Side-chain swaps in a nanobody against Cmr5

The target is the CRISPR type III-B/RAMP module-associated protein Cmr5 from the Terrabacteria group: MASRQRTLEQERGNHAWQKVSDIQDKSFRTEYRALVRKLPSHIMLTGLGQTLAFLQAKAGSGSNEHHALERHLSEWVVQELTGKALKESGYSSLLLWILNAQRTTDDYRRATSETLAYVAWLKRFAEALIPENSL

The starting nanobody, numbered sequentially like the target, is: QVQLVESGGGLVQAGGSLRLSCAASGFTALFVVIWWYRQAPGKEREWVAAINLNLDKTWYADSVKGRFTISRDNAKNTVYLQMNSLKPEDTAVYYCNVKLFDVDDPPRNYWGQGTQVTVSA

Predicted structure:
Amino acid sequence: MASRQRTLEQERGNHAWQKVSDIQDKSFRTEYRALVRKLPSHIMLTGLGQTLAFLQAKAGSGSNEHHALERHLSEWVVQELTGKALKESGYSSLLLWILNAQRTTDDYRRATSETLAYVAWLKRFAEALIPENSL
Amino acid sequence: QVQLVESGGGLVQAGGSLRLSCAASGFTALFVVIWWYRQAPGKEREWVAAINLNLDKTWYADSVKGRFTISRDNAKNTVYLQMNSLKPEDTAVYYCNVKLFDVDDPPRNYWGQGTQVTVSA
């Protein structure tokens, strides 16, 4: 039990590290850090579906922290839920995956749990790699 | 016990180069990040470079990109900061820092003693 959880945590951490490292060169890096720190509470208070819809609405057509975080979540979580990379999964986003009519309450719970576990690593690395006053 | 020992600081003319070393030992963690920070007199400590020892990924502050290179030697448990094209503004005490990340533990954070770098005009 402990070794299986540790292996998944390593995979979550590796993916989160790469994504946060990519953010370090972006003009919105400080905003990304602030957003990812708030995300767990937003999920707990409003639910995963409303949180993902919020990110998409705020992303608009721009290159910004909301778009980046939405892409990071979709890429990791859809892969874990389906066993396929996002591009191969048949879904363009995590929001579309959870809105599919065939999703059960257990599917939604699994998606929420995985999202929170992954966001915990995004948050830890964002806090370590993106200082608040780096500009 | 965690040990971080910096070396390689000194006095150098502007445009010159130095290589700092950080000998880092006595720890085990799921993820390990080693940082170089610097602090000039009267200023806040600022990060300059970092390396993820698990992924061999590196990144740099904007002020040093293209001039500084962080690297590692696994056999010697040592991380290096190669500093080229040095400017008087790079004058500071340079610190090695290790951040350790584990499941269910708060991040652990250790600092070396620092090494002085002085860049004369």

All structures and binding effects described here are computed predictions, and none has been measured.

The first candidate combines F31M, N52V and D102Q and ranks far worse than the starting template, with no reliable binding arrangement. In the template, binder Phe31 lies against target Gly13, Asn14, Trp121 and Phe125, binder Asn52 meets target Trp17, and binder Asp102 makes a backbone hydrogen bond to target Arg124. With all three changed together, no single swap can be blamed.

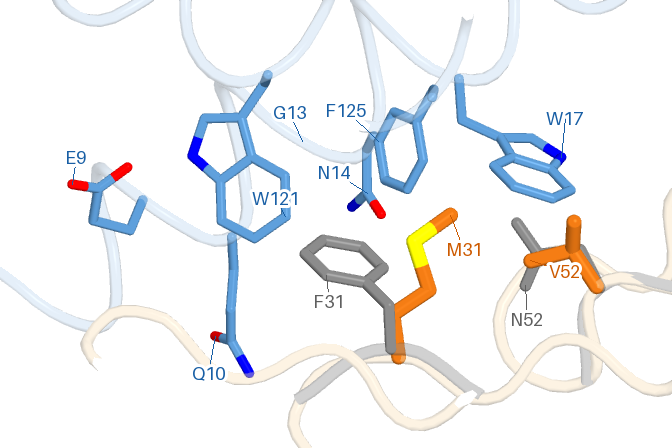
F31M and N52V are laid onto the template's pose near target Asn14, Trp17 and Trp121, with old side chains gray, new ones orange and target residues blue. Here and below, any dashes link polar atoms that lie close in one sampled model; the text follows the consensus of the predictions, so the two can differ.

D105Y, in CDR3, ranks better and enters the template. The aspartate only grazes target Arg124, and the tyrosine finds no lasting partner. The nanobody shifts on the target, but the contacts do not explain the gain.

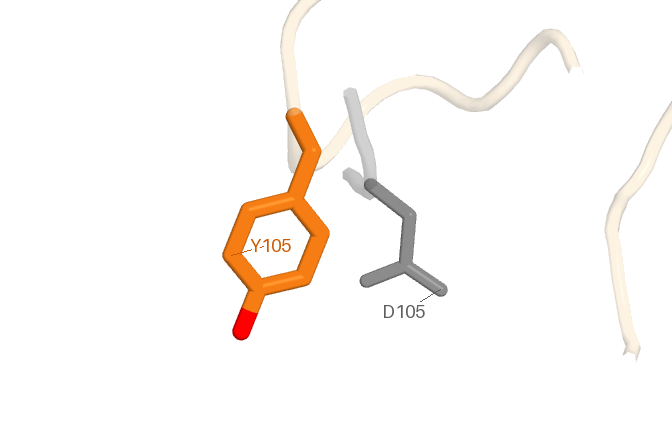
D105Y is shown with no target residue near enough to draw.

D102Q alone is predicted to be severely damaging, leaving no dependable complex, so it could account for the first candidate's result. Glutamine could in principle keep the backbone hydrogen bond to target Arg124, which suggests that aspartate contributes through its negative charge or by shaping CDR3.

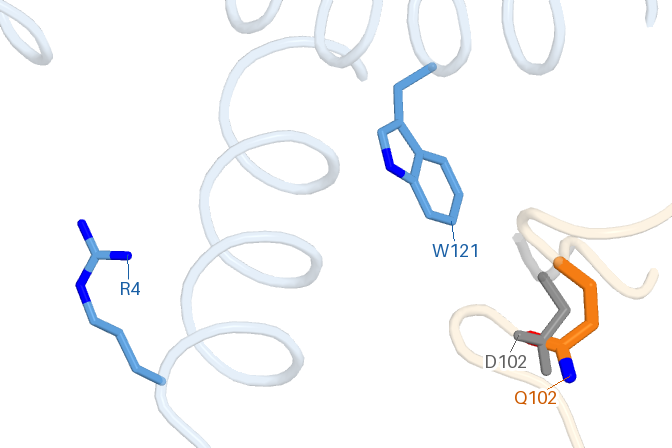
D102Q is shown with target Arg4 and Trp121.

The CDR2 swap L55I ranks far worse. Leucine rests on target Asn14 and Trp17, whereas the isoleucine variant cannot be placed with confidence. Both side chains are hydrophobic and equal in size, so branching closer to the backbone probably spoils the fit.

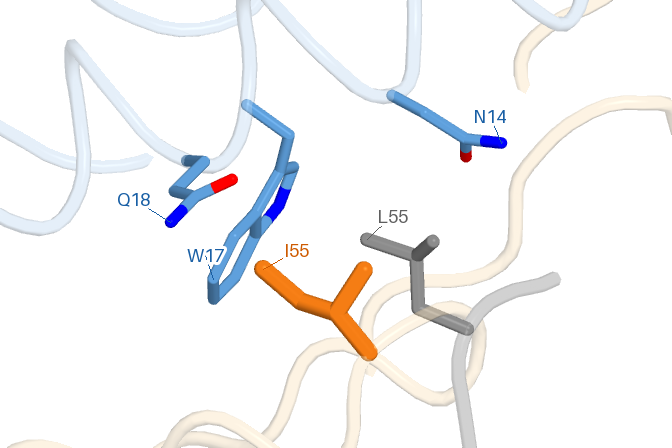
L55I appears beside target Asn14, Trp17 and Gln18.

Together, F31K, L55N and V103A rank far below the template, and the binding mode becomes uncertain. They put a charge beside target Trp121 and Phe125, set a polar amide by target Trp17, and trim the valine touching target Glu9 and Trp121. Lost nonpolar packing is a plausible cause, though each swap's share is unknown.

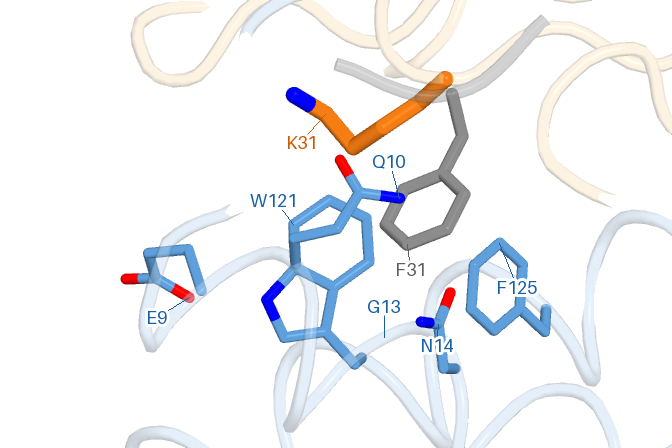
F31K is overlaid on the template's pose near target Gly13, Trp121 and Phe125.

W35Y, in CDR1, ranks worse. Tyrosine still reaches target Leu129, as tryptophan does, but the nanobody moves. Binder Leu55 loses target Trp17 and binder Trp59 loses target Leu129, while binder Asp62 approaches the like charge of target Asp25. New contacts with target Gln18 and Gln24 apparently do not compensate, so the larger ring may help set the binding angle.

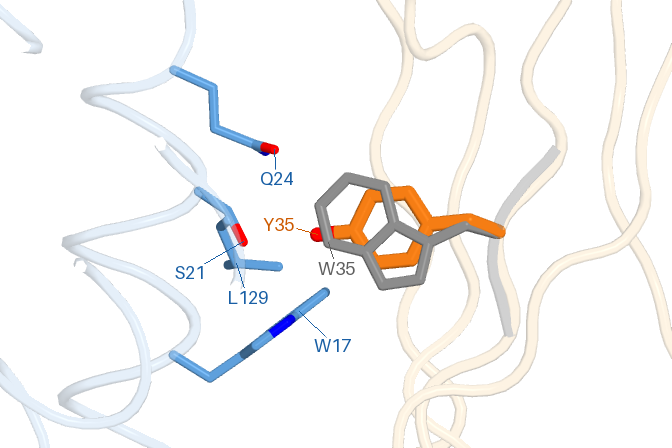
W35Y is shown near target Trp17 and Leu129, with the old binder laid onto the new pose.

The candidate carrying V32T, W59H and P107D is predicted to be advantageous and becomes the template. Binder His59 trades tryptophan's packing against target Trp17 and Leu129 for hydrogen bonds to target Gln24 and Asp25. Binder Asp107 forms a salt bridge with target Arg124, which proline hardly reaches, and binder Thr32 brushes target Trp17, where valine has no regular partner. The nanobody shifts, and its Leu30 leaves target Glu9. The new polar pairings may explain the gain, but this candidate cannot separate them.

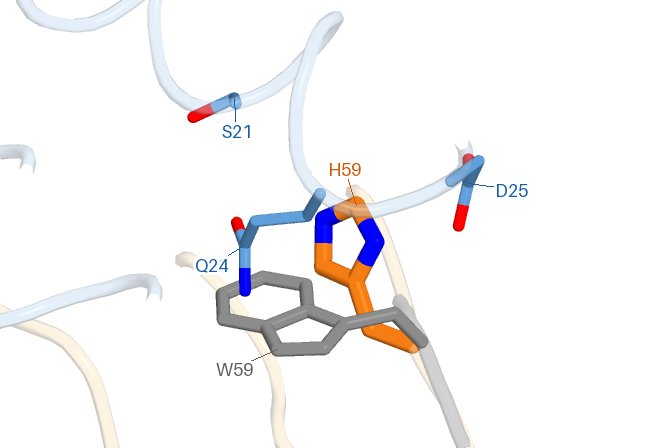
W59H is shown near target Ser21, Gln24 and Asp25, with the old binder laid onto the new pose.

With F101N, the design ranks far worse and has no well-defined placement. Phe101, in the binder's CDR3, sits against target Trp17, Phe125 and Ala128. A small polar amide is probably a poor cover for this hydrophobic patch.

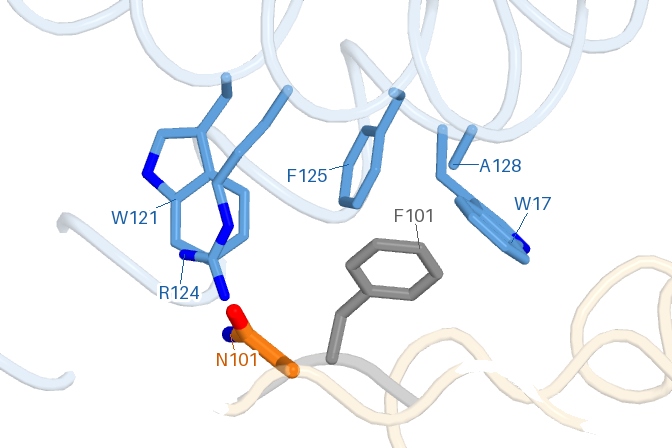
F101N is overlaid on the template's pose among target Trp17, Phe125 and Ala128.

Combining W35Y, L55Y and F101W is predicted to be highly damaging, and no credible complex emerges. In the template, binder Trp35 touches target Leu129 and Pro131, while binder Leu55 and Phe101 share target Trp17. Larger rings might crowd that tryptophan, but W35Y already ranks worse alone, so the cause is unresolved.

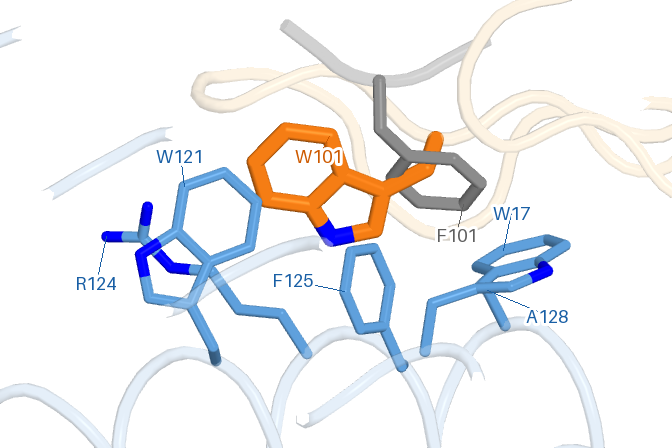
F101W appears with target Trp17, Trp121, Arg124, Phe125 and Ala128.

N54W, in CDR2, ranks far worse. The asparagine lies against target Trp17, and with tryptophan in its place the nanobody's position becomes unreliable. There may be too little room, or the loop may need a backbone turn that asparagine adopts more easily.

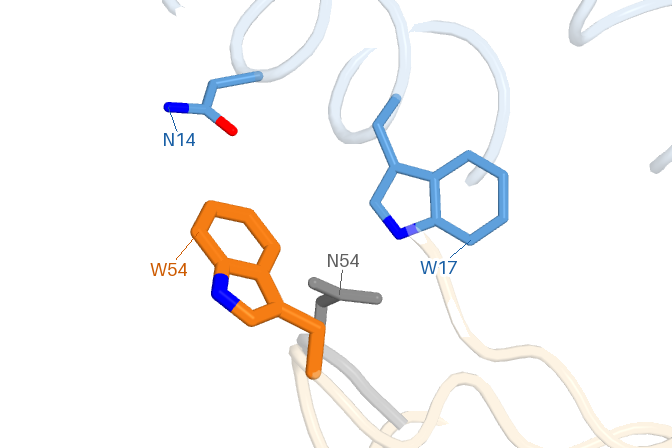
N54W is laid onto the template's pose beside target Asn14 and Trp17.

F31Y is predicted to be tolerated, ranking about level with the template, which keeps Phe31. Tyrosine preserves this CDR1 position's contacts with target Gly13, Asn14, Trp17, Trp121 and Phe125, and adds hydrogen bonds to target Asn14 and the backbone of target Gln10. Those bonds may only repay the cost of taking the hydroxyl out of water.

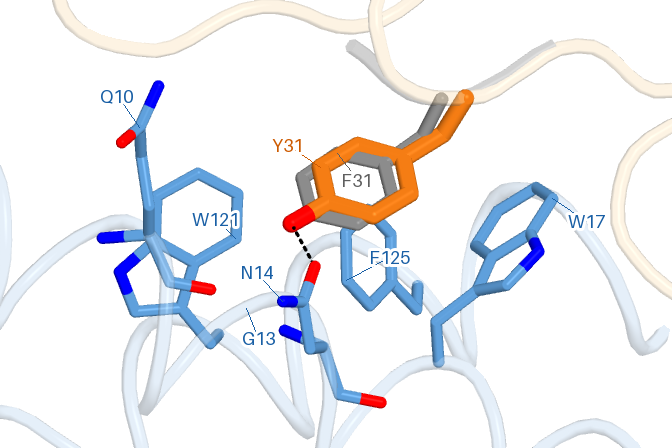
F31Y is shown among target Gln10, Gly13, Asn14, Trp17, Trp121 and Phe125.

On its own, L55Y ranks worse. Tyrosine keeps leucine's contact with target Trp17, reaches target Gln18 and hydrogen-bonds to target Asn14, while binder His59 gains a contact with target Ser21. These additions do not explain the decline, although leucine may simply fit the space with less strain.

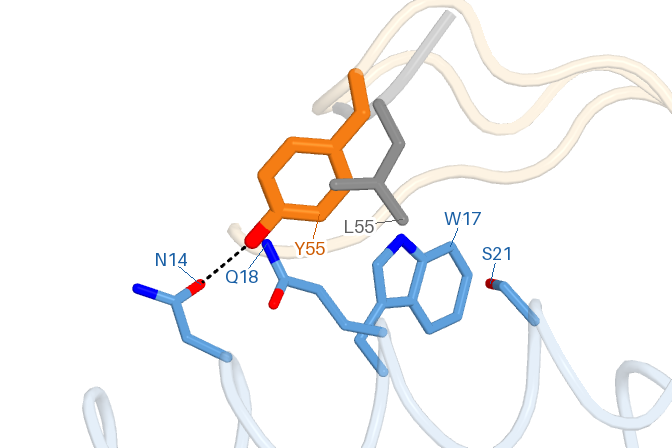
L55Y appears beside target Asn14, Trp17, Gln18 and Ser21.

A candidate with F31D, T32F and H59K ranks far worse and lacks a convincing binding mode. It replaces the ring facing target Trp121 and Phe125 with a charge, adds bulk near target Trp17, and removes the histidine bonded to target Gln24 and Asp25. Any of these could be responsible.

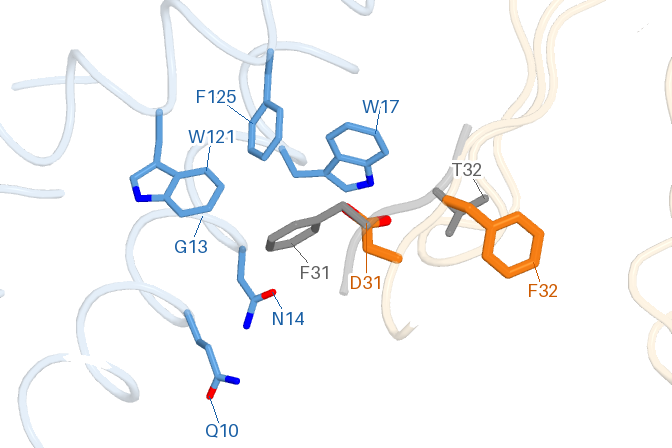
F31D and T32F are overlaid on the template's pose near target Trp17, Trp121 and Phe125.

N52W, in CDR2, ranks better and joins the template. The asparagine hydrogen-bonds to target Trp17 and Ser21, whereas tryptophan spreads across target Trp17, Val20, Ser21, Gln24 and Leu129. Binder Lys99 moves from target Ala128 to Leu129, which binder Phe101 now also touches. The broader packing seems to outweigh the lost hydrogen bonds, including that between binder His59 and target Gln24.

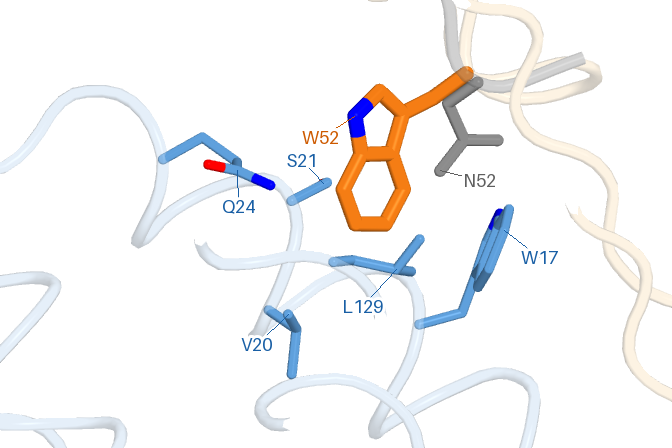
N52W is shown with target Trp17, Val20, Ser21, Gln24 and Leu129.

L55E is predicted to be strongly damaging. Where leucine leans on target Trp17, glutamate only skims that residue and target Gln18 and Ser21. Binder Lys57 also loses its packing against target Ser21, and binder His59 its hydrogen bond to that serine's backbone. Taken with isoleucine and tyrosine, this suggests that the site favors both leucine's shape and its nonpolar character.

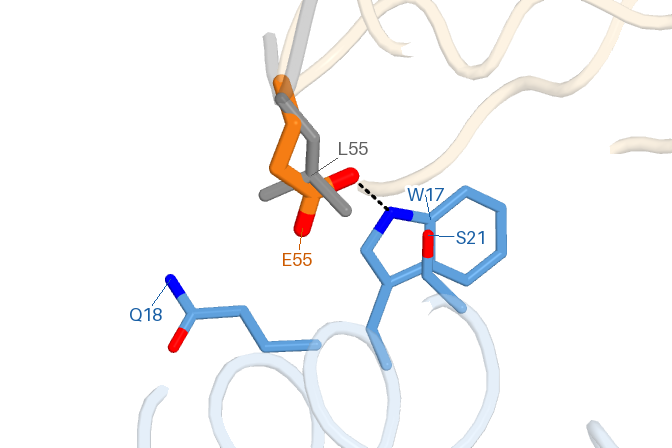
L55E appears beside target Trp17, Gln18 and Ser21.

H59W, which restores the starting residue, ranks far worse and gives no trustworthy placement. Histidine touches target Gln24 and hydrogen-bonds to target Asp25 and the Ser21 backbone, so it seems well suited to this polar edge. Earlier templates accommodate tryptophan here, so the penalty may also reflect crowding by binder Trp52, which now covers target Trp17 and Leu129.

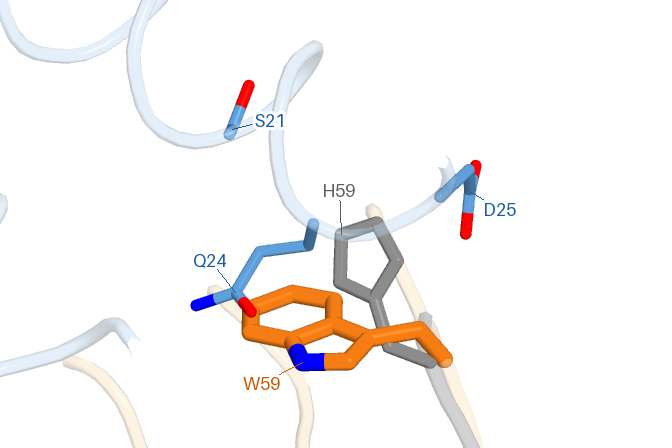
H59W is laid onto the template's pose near target Ser21, Gln24 and Asp25.

The best design overall carries V32T, N52W, W59H, D105Y and P107D. It ranks far better than the start, and its interface is predicted with moderate confidence. Its sequence is: QVQLVESGGGLVQAGGSLRLSCAASGFTALFTVIWWYRQAPGKEREWVAAIWLNLDKTHYADSVKGRFTISRDNAKNTVYLQMNSLKPEDTAVYYCNVKLFDVDYPDRNYWGQGTQVTVSA

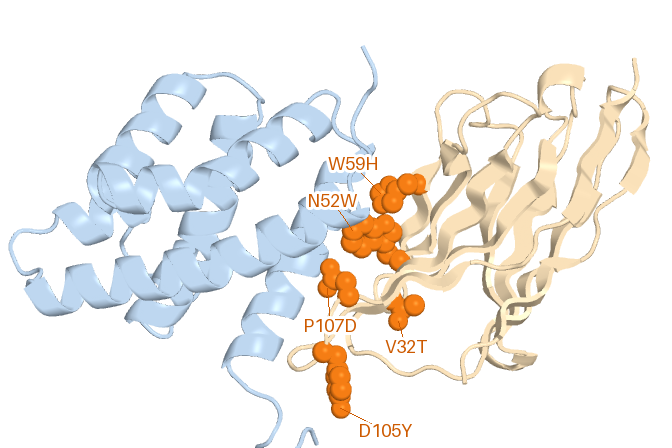
The final complex shows the target in pale blue and the binder in pale orange, with side chains that differ from the start as orange spheres.

The predictions favor a binder that covers the target's hydrophobic patch of Trp17, Trp121, Phe125 and Leu129 with closely fitting side chains. On the nanobody, that means phenylalanine or tyrosine at 31, tryptophan at 35 and 52, leucine at 55 and phenylalanine at 101. Around this core they favor polar partners: binder His59 facing target Ser21 and Asp25, and binder Asp102 by target Arg124. Binder Tyr105 is also favored and ends with a backbone hydrogen bond to that arginine. Binder Asp107 forms a salt bridge with it, although its benefit, like that of binder Thr32, is never tested alone.

The predictions disfavor a small polar residue at binder position 101, glutamine at 102, tyrosine at 35, tryptophan at 54, tryptophan at 59 alongside Trp52, and every replacement tried for Leu55. Non-aromatic residues at 31 look risky, though they appear only in combinations. Extra hydrogen bonds alone do not ensure a better rank, and around target Trp17 the fit of the side chain appears to matter more.